Side-chain swaps in a minibinder against malonyl-[acyl-carrier protein] O-methyltransferase

The target is malonyl-[acyl-carrier protein] O-methyltransferase from Pseudomonadota, possibly a single domain of it, with the sequence: MCCLIRGTCCTGLIPHGWTYRERVHMHKQNIAREFSRAAAGYDQAAVLQREIAGRLLAGLPHLSGRVVDMGCGTGYVSRHLPDGLQVLALDIAQGMLQQARHLASAHAYVNADAEALPLQDGCADAVVSSLAVQWCHHPARMFAEVWRVLRPGGWLCLTTLGPRTLWELRAAWAAVDQEEHVNRFASLACWQQAAGHGWVNQHWQARDSVALYDSARQVMRDLKQLGASHTDAAEVHRGRALAGRQRLQALEQAYEQVCSGDALTVTYDVFYAYLQKPCNPL

The starting design is a 64-residue minibinder with the sequence: MKYIPVPPTPKTVEEIKEILERNGWNEENARIEKLDGRDDKPLVVVVFKKKEDVEKFKKILKEE

Predicted starting complex, target first:
Amino acid sequence: MCCLIRGTCCTGLIPHGWTYRERVHMHKQNIAREFSRAAAGYDQAAVLQREIAGRLLAGLPHLSGRVVDMGCGTGYVSRHLPDGLQVLALDIAQGMLQQARHLASAHAYVNADAEALPLQDGCADAVVSSLAVQWCHHPARMFAEVWRVLRPGGWLCLTTLGPRTLWELRAAWAAVDQEEHVNRFASLACWQQAAGHGWVNQHWQARDSVALYDSARQVMRDLKQLGASHTDAAEVHRGRALAGRQRLQALEQAYEQVCSGDALTVTYDVFYAYLQKPCNPL
Amino acid sequence: MKYIPVPPTPKTVEEIKEILERNGWNEENARIEKLDGRDDKPLVVVVFKKKEDVEKFKKILKEE
Repeated sequence: MCCLIRGTCCTGLIPHGWTYRERVHMHKQNIAREFSRAAAGYDQAAVLQREIAGRLLAGLPHLSGRVVDMGCGTGYVSRHLPDGLQVLALDIAQGMLQQARHLASAHAYVNADAEALPLQDGCADAVVSSLAVQWCHHPARMFAEVWRVLRPGGWLCLTTLGPRTLWELRAAWAAVDQEEHVNRFASLACWQQAAGHGWVNQHWQARDSVALYDSARQVMRDLKQLGASHTDAAEVHRGRALAGRQRLQALEQAYEQVCSGDALTVTYDVFYAYLQKPCNPL
Repeated sequence: MKYIPVPPTPKTVEEIKEILERNGWNEENARIEKLDGRDDKPLVVVVFKKKEDVEKFKKILKEE
């Protein structure tokens, strides 16, 4: 695993001991600063993401050897994989990897794009990915790269987002203007087509995950803090002047109307997939 | 340019268009947004300019 990254060893991985204790100490201070700024709404969104990851992990086939956590974020999946695995945490966002490293999440860390994995052919026994692949520009390229790096008989286990994701926000924006503010997520059929025909022992499941909120203001704050990915295109009225504030107020009112005055919801339309590369390569 | 959304319904875009046309609504006073691509569970939102149209539309849906 160490020598698989762009032809160079991951010697930047800090051994446990003296340096590890120093990084863990600094990391705790950074975590404390992050929590000092966090709103209560952020906790609910993080709980939902952990719930989704937990369901993915509960459905894993028996895994051994080398596992890539692709799109690892702060390393939750990496830390909760079964014992005895060699884990490589991979993410395109360097800041996420710094957090994952500080939490001692994996054996190695790689900053890379899932559509162009800096890994050798057949080097991984499994690739696991929760709520990351929906951001790929070309999902078929990602699936081809995963296929390439998996050994024969290896598994791809992932979660991704489907079209009902954030339907409440999309419906609220439809009442405010006619612009596109929320990404459209691919259908299950589109994901299956991107995966291609070679996989065996496939299992695909769709399941909604729903977070409850007390106010539209909390929803907007939470969606902003989860990273720009879900609402980044919105930039929430581009932050302009008085017109921007008026549109935000209209959005919050529409959100409450969409939910009919009941508890406000944020829906993740989650696809779970378990795919095996054949033991007898094609 | 505020519209008022109706909570979504499992009806298809085509079914919603028929209801709107049958009741005299058009693109001047209503707009349709399809929110998903799942064939077995369509999710469609209709937005209206007037609250009275929202209430009338809700009643029509209840009767069907």

The site centres on a helical stretch of the target, where W167 and R170 lie beside the small side chains of A171, A174 and A175. A second helical stretch supplies A250, Q253, A254, Q257 and V258. Nearby are the loop residues P163, R164 and S260, and the strand residues A206, R207, D208 and D269. The starting binder lays its N-terminal segment across both helical stretches, while its residues between R31 and V47 meet the first stretch and the charged groups beside it.

All structures and binding effects described here are computed, not measured in a laboratory. Each swap alters the binder, and each variant is compared with the baseline, the best design up to that point.

1. L35Y yields a binder that is predicted to grip the target less firmly than the starting design. The binder's L35 sits in a loop and rests against the target's W167, R170 and A171. With tyrosine there, the model cannot place the binder reliably, so there are no new contacts to interpret. The larger ring may be hard to accommodate in this version of the interface, and leucine stays.

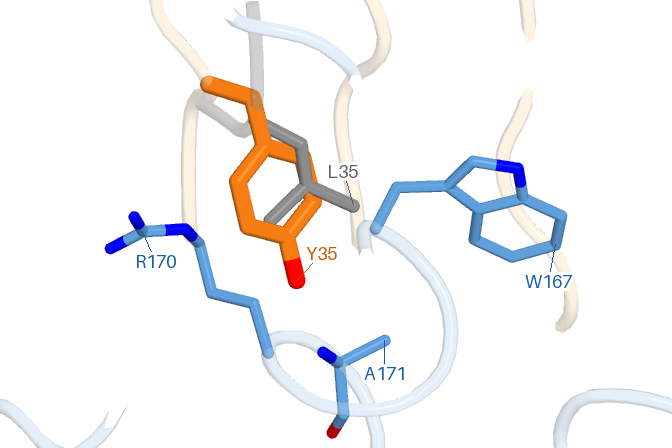
The L35Y swap beside the target's W167, R170 and A171, with the old side chain in gray, the new one in orange and target residues in blue. These views use one predicted model apiece and draw its polar contacts as dashes; some don't hold up in repeat predictions, and the text doesn't count them.

2. The V47Y variant is expected to associate far more readily than the baseline. The binder's loop residue V47 lies against the target's A174 and A175. Tyrosine keeps that packing and adds a hydrogen bond to the backbone of A171. Alanines leave a helix surface flat and its backbone accessible, which plausibly suits a broad ring tipped with a hydroxyl. Elsewhere, the binder's P7 gains contact with the target's S260, while its R31 and V45 part from Q178 and A171, respectively. V47Y joins the baseline.

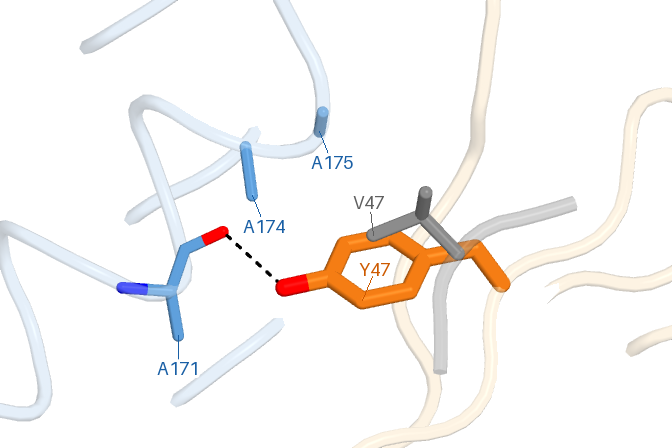
The V47Y swap with the target's A171, A174 and A175.

3. For D36G, the computed change in binding is a decrease. The binder's D36, in a loop, leans on the target's P163, whereas glycine only grazes R164. Removing the side chain gives up a small contact and probably loosens the loop, either of which could matter in this background. The aspartate is retained.

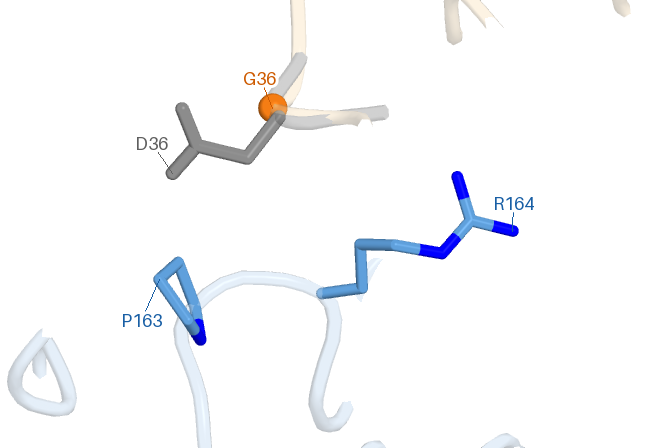
The D36G swap near the target's P163 and R164.

4. L35E+R38N gives a binder with a weaker predicted grip than the baseline. At binder position 35, glutamate still touches the target's W167 and R170 and forms a salt bridge with the latter, but loses A171. The binder's loop residue R38 lies against the target's R164, despite their like charge, hydrogen-bonds to the backbone of A206 and forms salt bridges with D208 and D269. Asparagine holds none of these contacts. The loss cannot be divided between the swaps from this variant alone, and neither is kept.

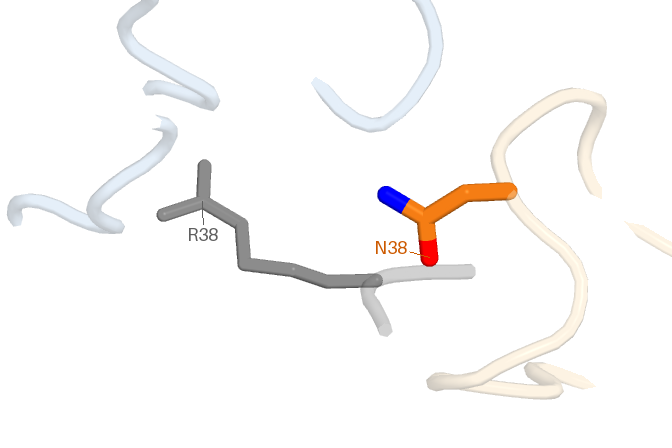
The R38N swap, with the old binder laid onto the new pose and no target residue close enough to be drawn.

5. With L35R, the modelled binder associates far less readily than the baseline. The leucine's contacts with the target's W167, R170 and A171 give way to a complex too uncertain to read. A likely explanation is that arginine brings a positive charge close to the target's R170, at a spot previously covered by a nonpolar side chain. The baseline is unchanged.

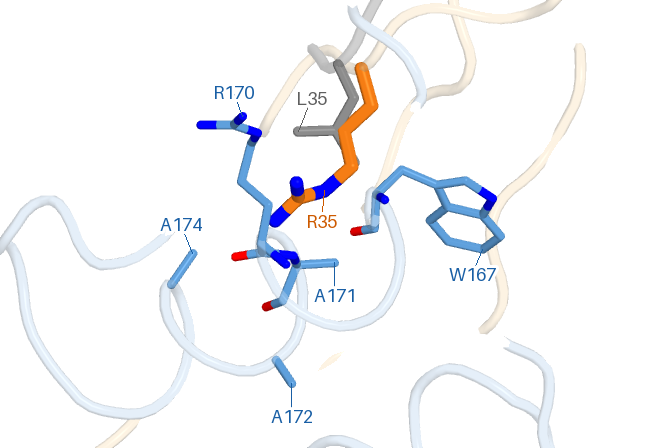
The L35R variant laid onto the earlier design's pose, beside the target's W167, R170, A171 and A174.

6. The predicted effect of L35Y, now made alongside Y47, is an increase in binding. The binder's Y35 settles against the target's R170 and A171, giving up leucine's contact with W167. An aromatic face can lie along an arginine side chain without adding charge, which may be the advantage. Since the same swap is unfavorable in variant 1, its value appears to depend on Y47, perhaps because that residue steadies the binder on the same helix. L35Y is carried forward.

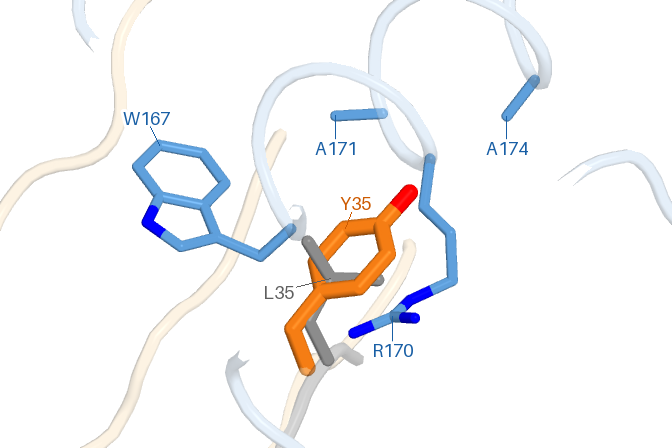
The L35Y swap with the target's W167, R170, A171 and A174.

7. D36G, applied to this new baseline, yields a binder predicted to hold the target about as firmly. As before, the aspartate's contact with the target's P163 is replaced by a faint brush with R164. The binder's P7 also leaves the target's V258, and its R38 leaves A206. The local change matches variant 3 but the outcome does not, suggesting that D36 matters less once both tyrosines are present. Without a gain, the swap is not adopted.

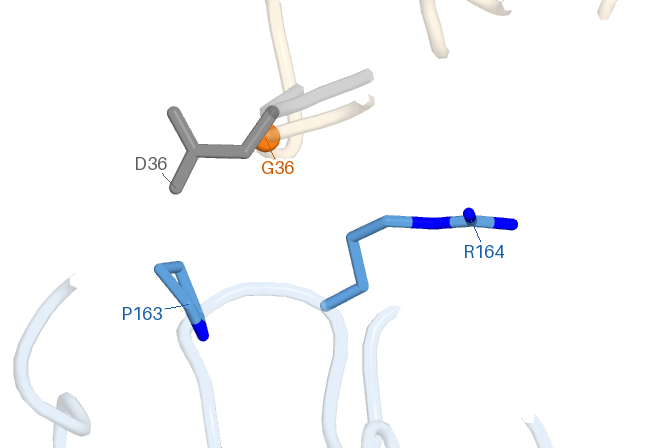
The D36G swap in the tyrosine-bearing binder, near the target's P163 and R164.

8. The R31D variant is computed to associate less readily than the baseline. The binder's loop residue R31 donates a hydrogen bond to the backbone of the target's A174, while aspartate makes no lasting contact. The lost bond may contribute, but so may the new negative charge, which is poorly suited to a region of exposed backbone carbonyls. The baseline stands.

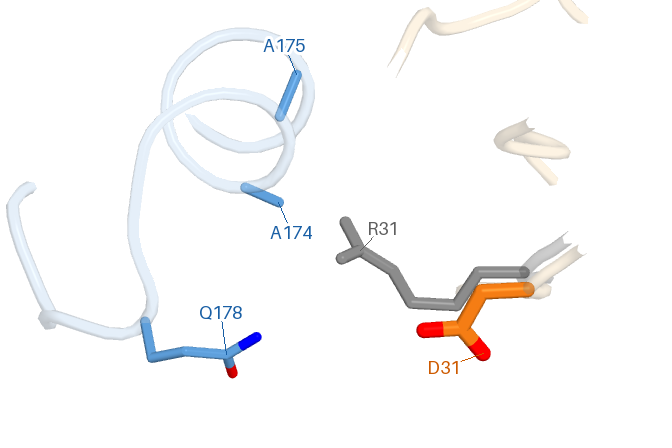
The R31D swap beside the target's A174, A175 and Q178.

9. For R31H+Y35D, the predicted change in binding is a large decrease. The binder's H31 fails to keep the hydrogen bond to the target's A174. Its D35 trades the ring's packing against R170 and A171 for a salt bridge with R170, and its Y3 loses side-chain contact with A175. Neither swap is isolated, and both are dropped. As in variant 4, however, pairing an acid with R170 is not enough to preserve predicted binding.

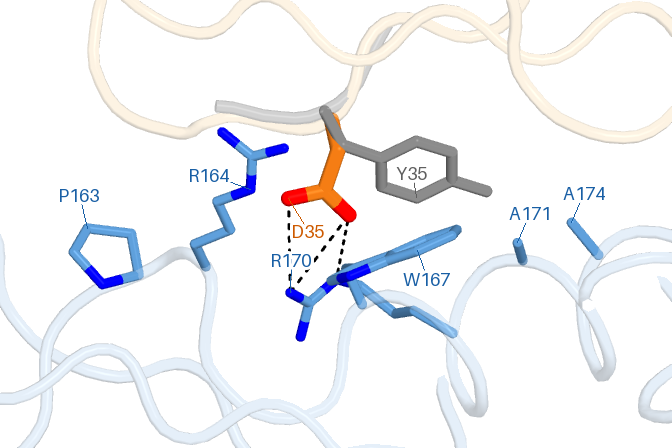
The Y35D swap among the target's R164, W167, R170, A171 and A174.

10. R38I produces a binder expected to grip the target far less firmly than the baseline. Here the binder's R38 lies along the target's R164, A206 and R207 and forms salt bridges with D208 and D269. Isoleucine engages none of them, and the binder's P7 slips off V258. The missing contacts are one possible cause. Another is that a greasy, β-branched side chain suits this loop and its polar surroundings poorly. Arginine stays.

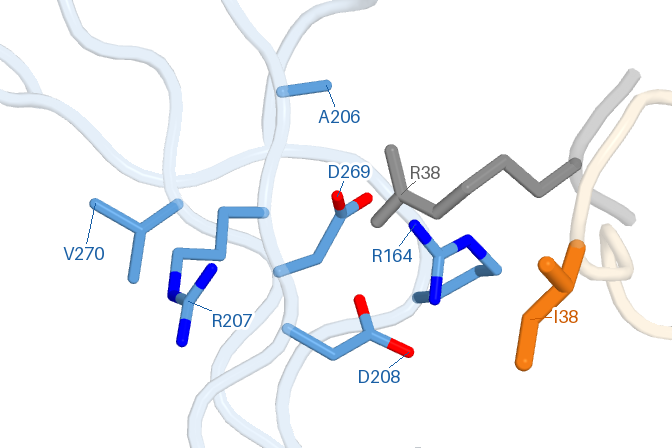
The R38I swap near the target's R164, A206, R207, D208 and D269.

11. The M1T variant associates about as readily as the baseline, according to the prediction. The binder's M1 rests on the target's A175 and A254, whereas the shorter threonine only skims A175 and A250. The binder's K2 also loses its backbone hydrogen bond to A175. The very end of the chain thus seems to contribute little, as is common for flexible termini. Methionine is kept.

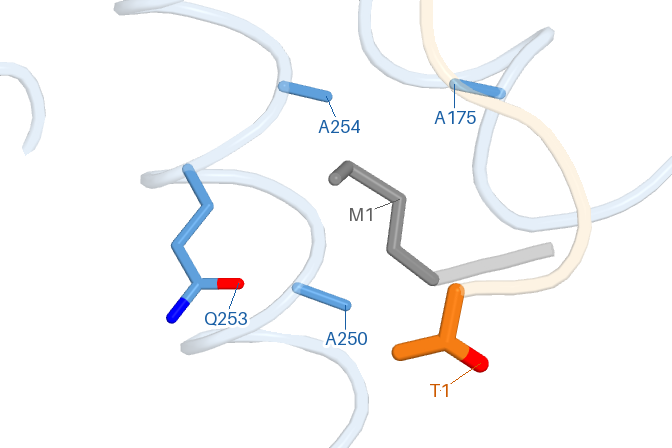
The M1T swap with the target's A175, A250, Q253 and A254.

12. The computed result of P8L is a large fall in binding. The binder's loop residue P8 sits against the target's W167. Leucine does not maintain that contact, and the neighboring P7 loses the target's S260. Proline rings stack well on tryptophan and also restrain the backbone, so the swap probably removes both a close fit and the stiffness that positions this segment. P8 remains.

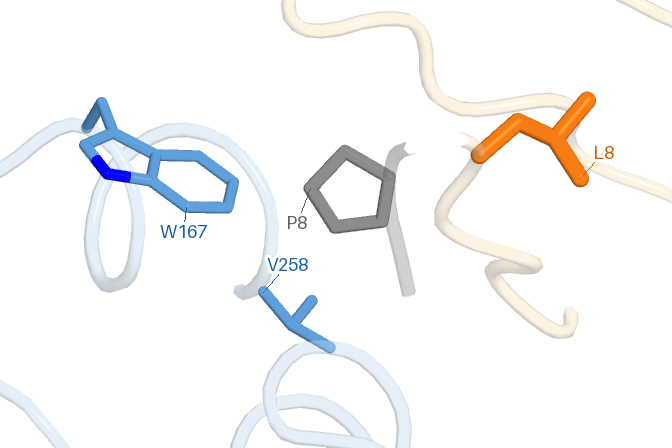
The P8L swap beside the target's W167 and V258.

13. R38N on its own yields a binder with about the same predicted grip as the baseline. Like isoleucine, asparagine gives up the packing against the target's R164, A206 and R207 and the salt bridges with D208 and D269. Those contacts therefore cannot by themselves explain variant 10, and the character of the replacement seems more important. The result also points toward L35E as the liability in variant 4, although the baseline there is different. R38N is not adopted.

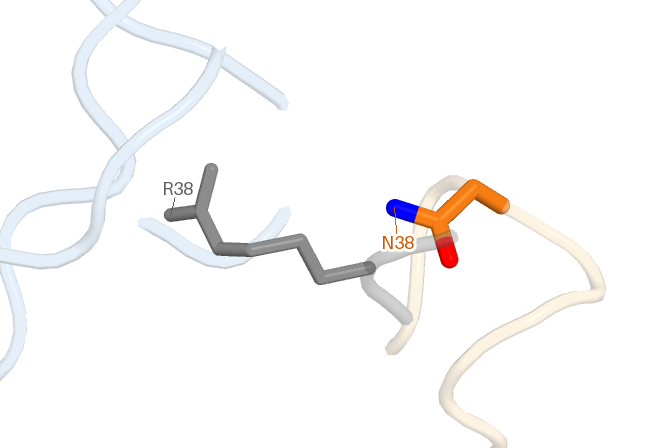
The lone R38N swap, with the old binder laid onto the new pose and no target residue near enough to be drawn.

14. With Y35I, association is predicted to be far less ready than for the baseline. The binder's I35 touches the target's W167 but abandons R170 and A171, and its P7 loses V258. Leucine reaches all of W167, R170 and A171 from this position, so hydrophobicity alone is evidently insufficient. Branching close to the backbone may keep isoleucine from extending along the helix. Tyrosine is retained.

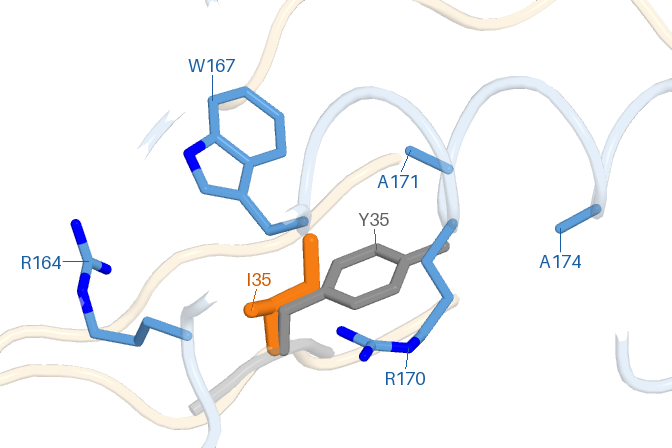
The Y35I swap among the target's R164, W167, R170, A171 and A174.

15. For R31P+E33G, the modelled change in binding is an increase. The binder's P31 gives up the hydrogen bond to the target's A174, and its strand position 33 has no persistent contact as either glutamate or glycine. The contacts do not explain the gain, which may reflect altered backbone shape and cannot be credited to either swap alone. The R31 hydrogen bond is apparently dispensable here, so its loss may not be the whole cause in variant 8. Both swaps enter the baseline.

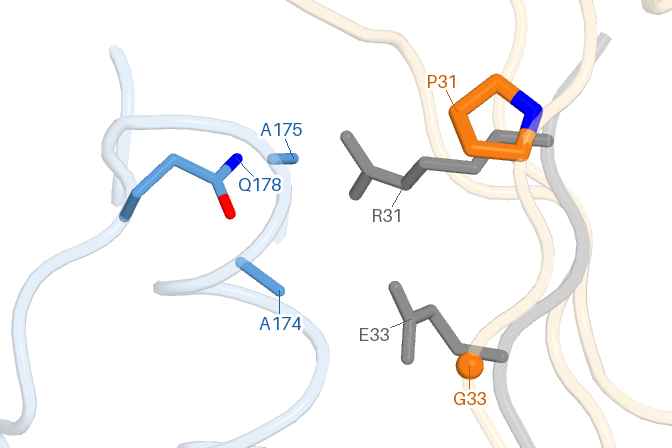
The R31P+E33G swaps near the target's A174, A175 and Q178.

The best design overall carries R31P+E33G+L35Y+V47Y. It has a confidently modelled interface and is predicted to bind far better than the starting design. Its sequence is: MKYIPVPPTPKTVEEIKEILERNGWNEENAPIGKYDGRDDKPLVVVYFKKKEDVEKFKKILKEE

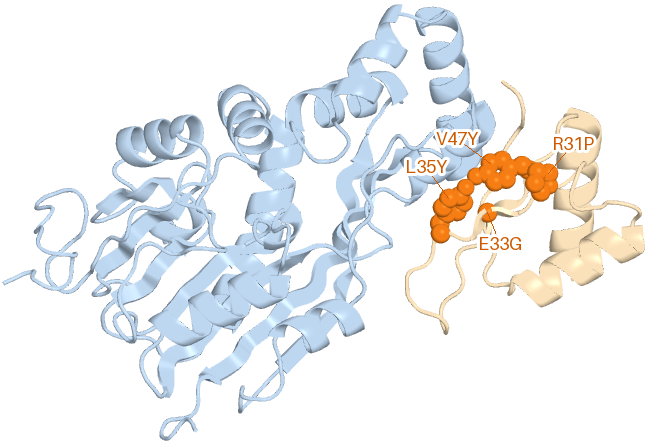
The whole final complex, with the target in pale blue, the binder in pale orange and the side chains that differ from the start as orange spheres.

For this target, the predictions favor ring-shaped side chains along the helix from W167 to A175. Tyrosine at binder position 47 covers A174 and A175 and bonds to the backbone of A171. With it in place, tyrosine at 35 is preferred against R170 and A171. Proline at 8 meets W167, as does the unvaried L43, while the binder's Y3, I4, P5 and P7 extend the interface over A175, A254, Q257, V258 and S260.

The predictions are more permissive at the edges, accepting threonine at binder position 1, arginine or asparagine at 38, and glycine at 36 once both tyrosines are present. They favor proline at 31 and glycine at 33 as a pair. They disfavor arginine or isoleucine at 35, and probably acids there too, along with leucine at 8, aspartate at 31 and isoleucine at 38. Close packing on the central helix appears to count for more than salt bridges around it.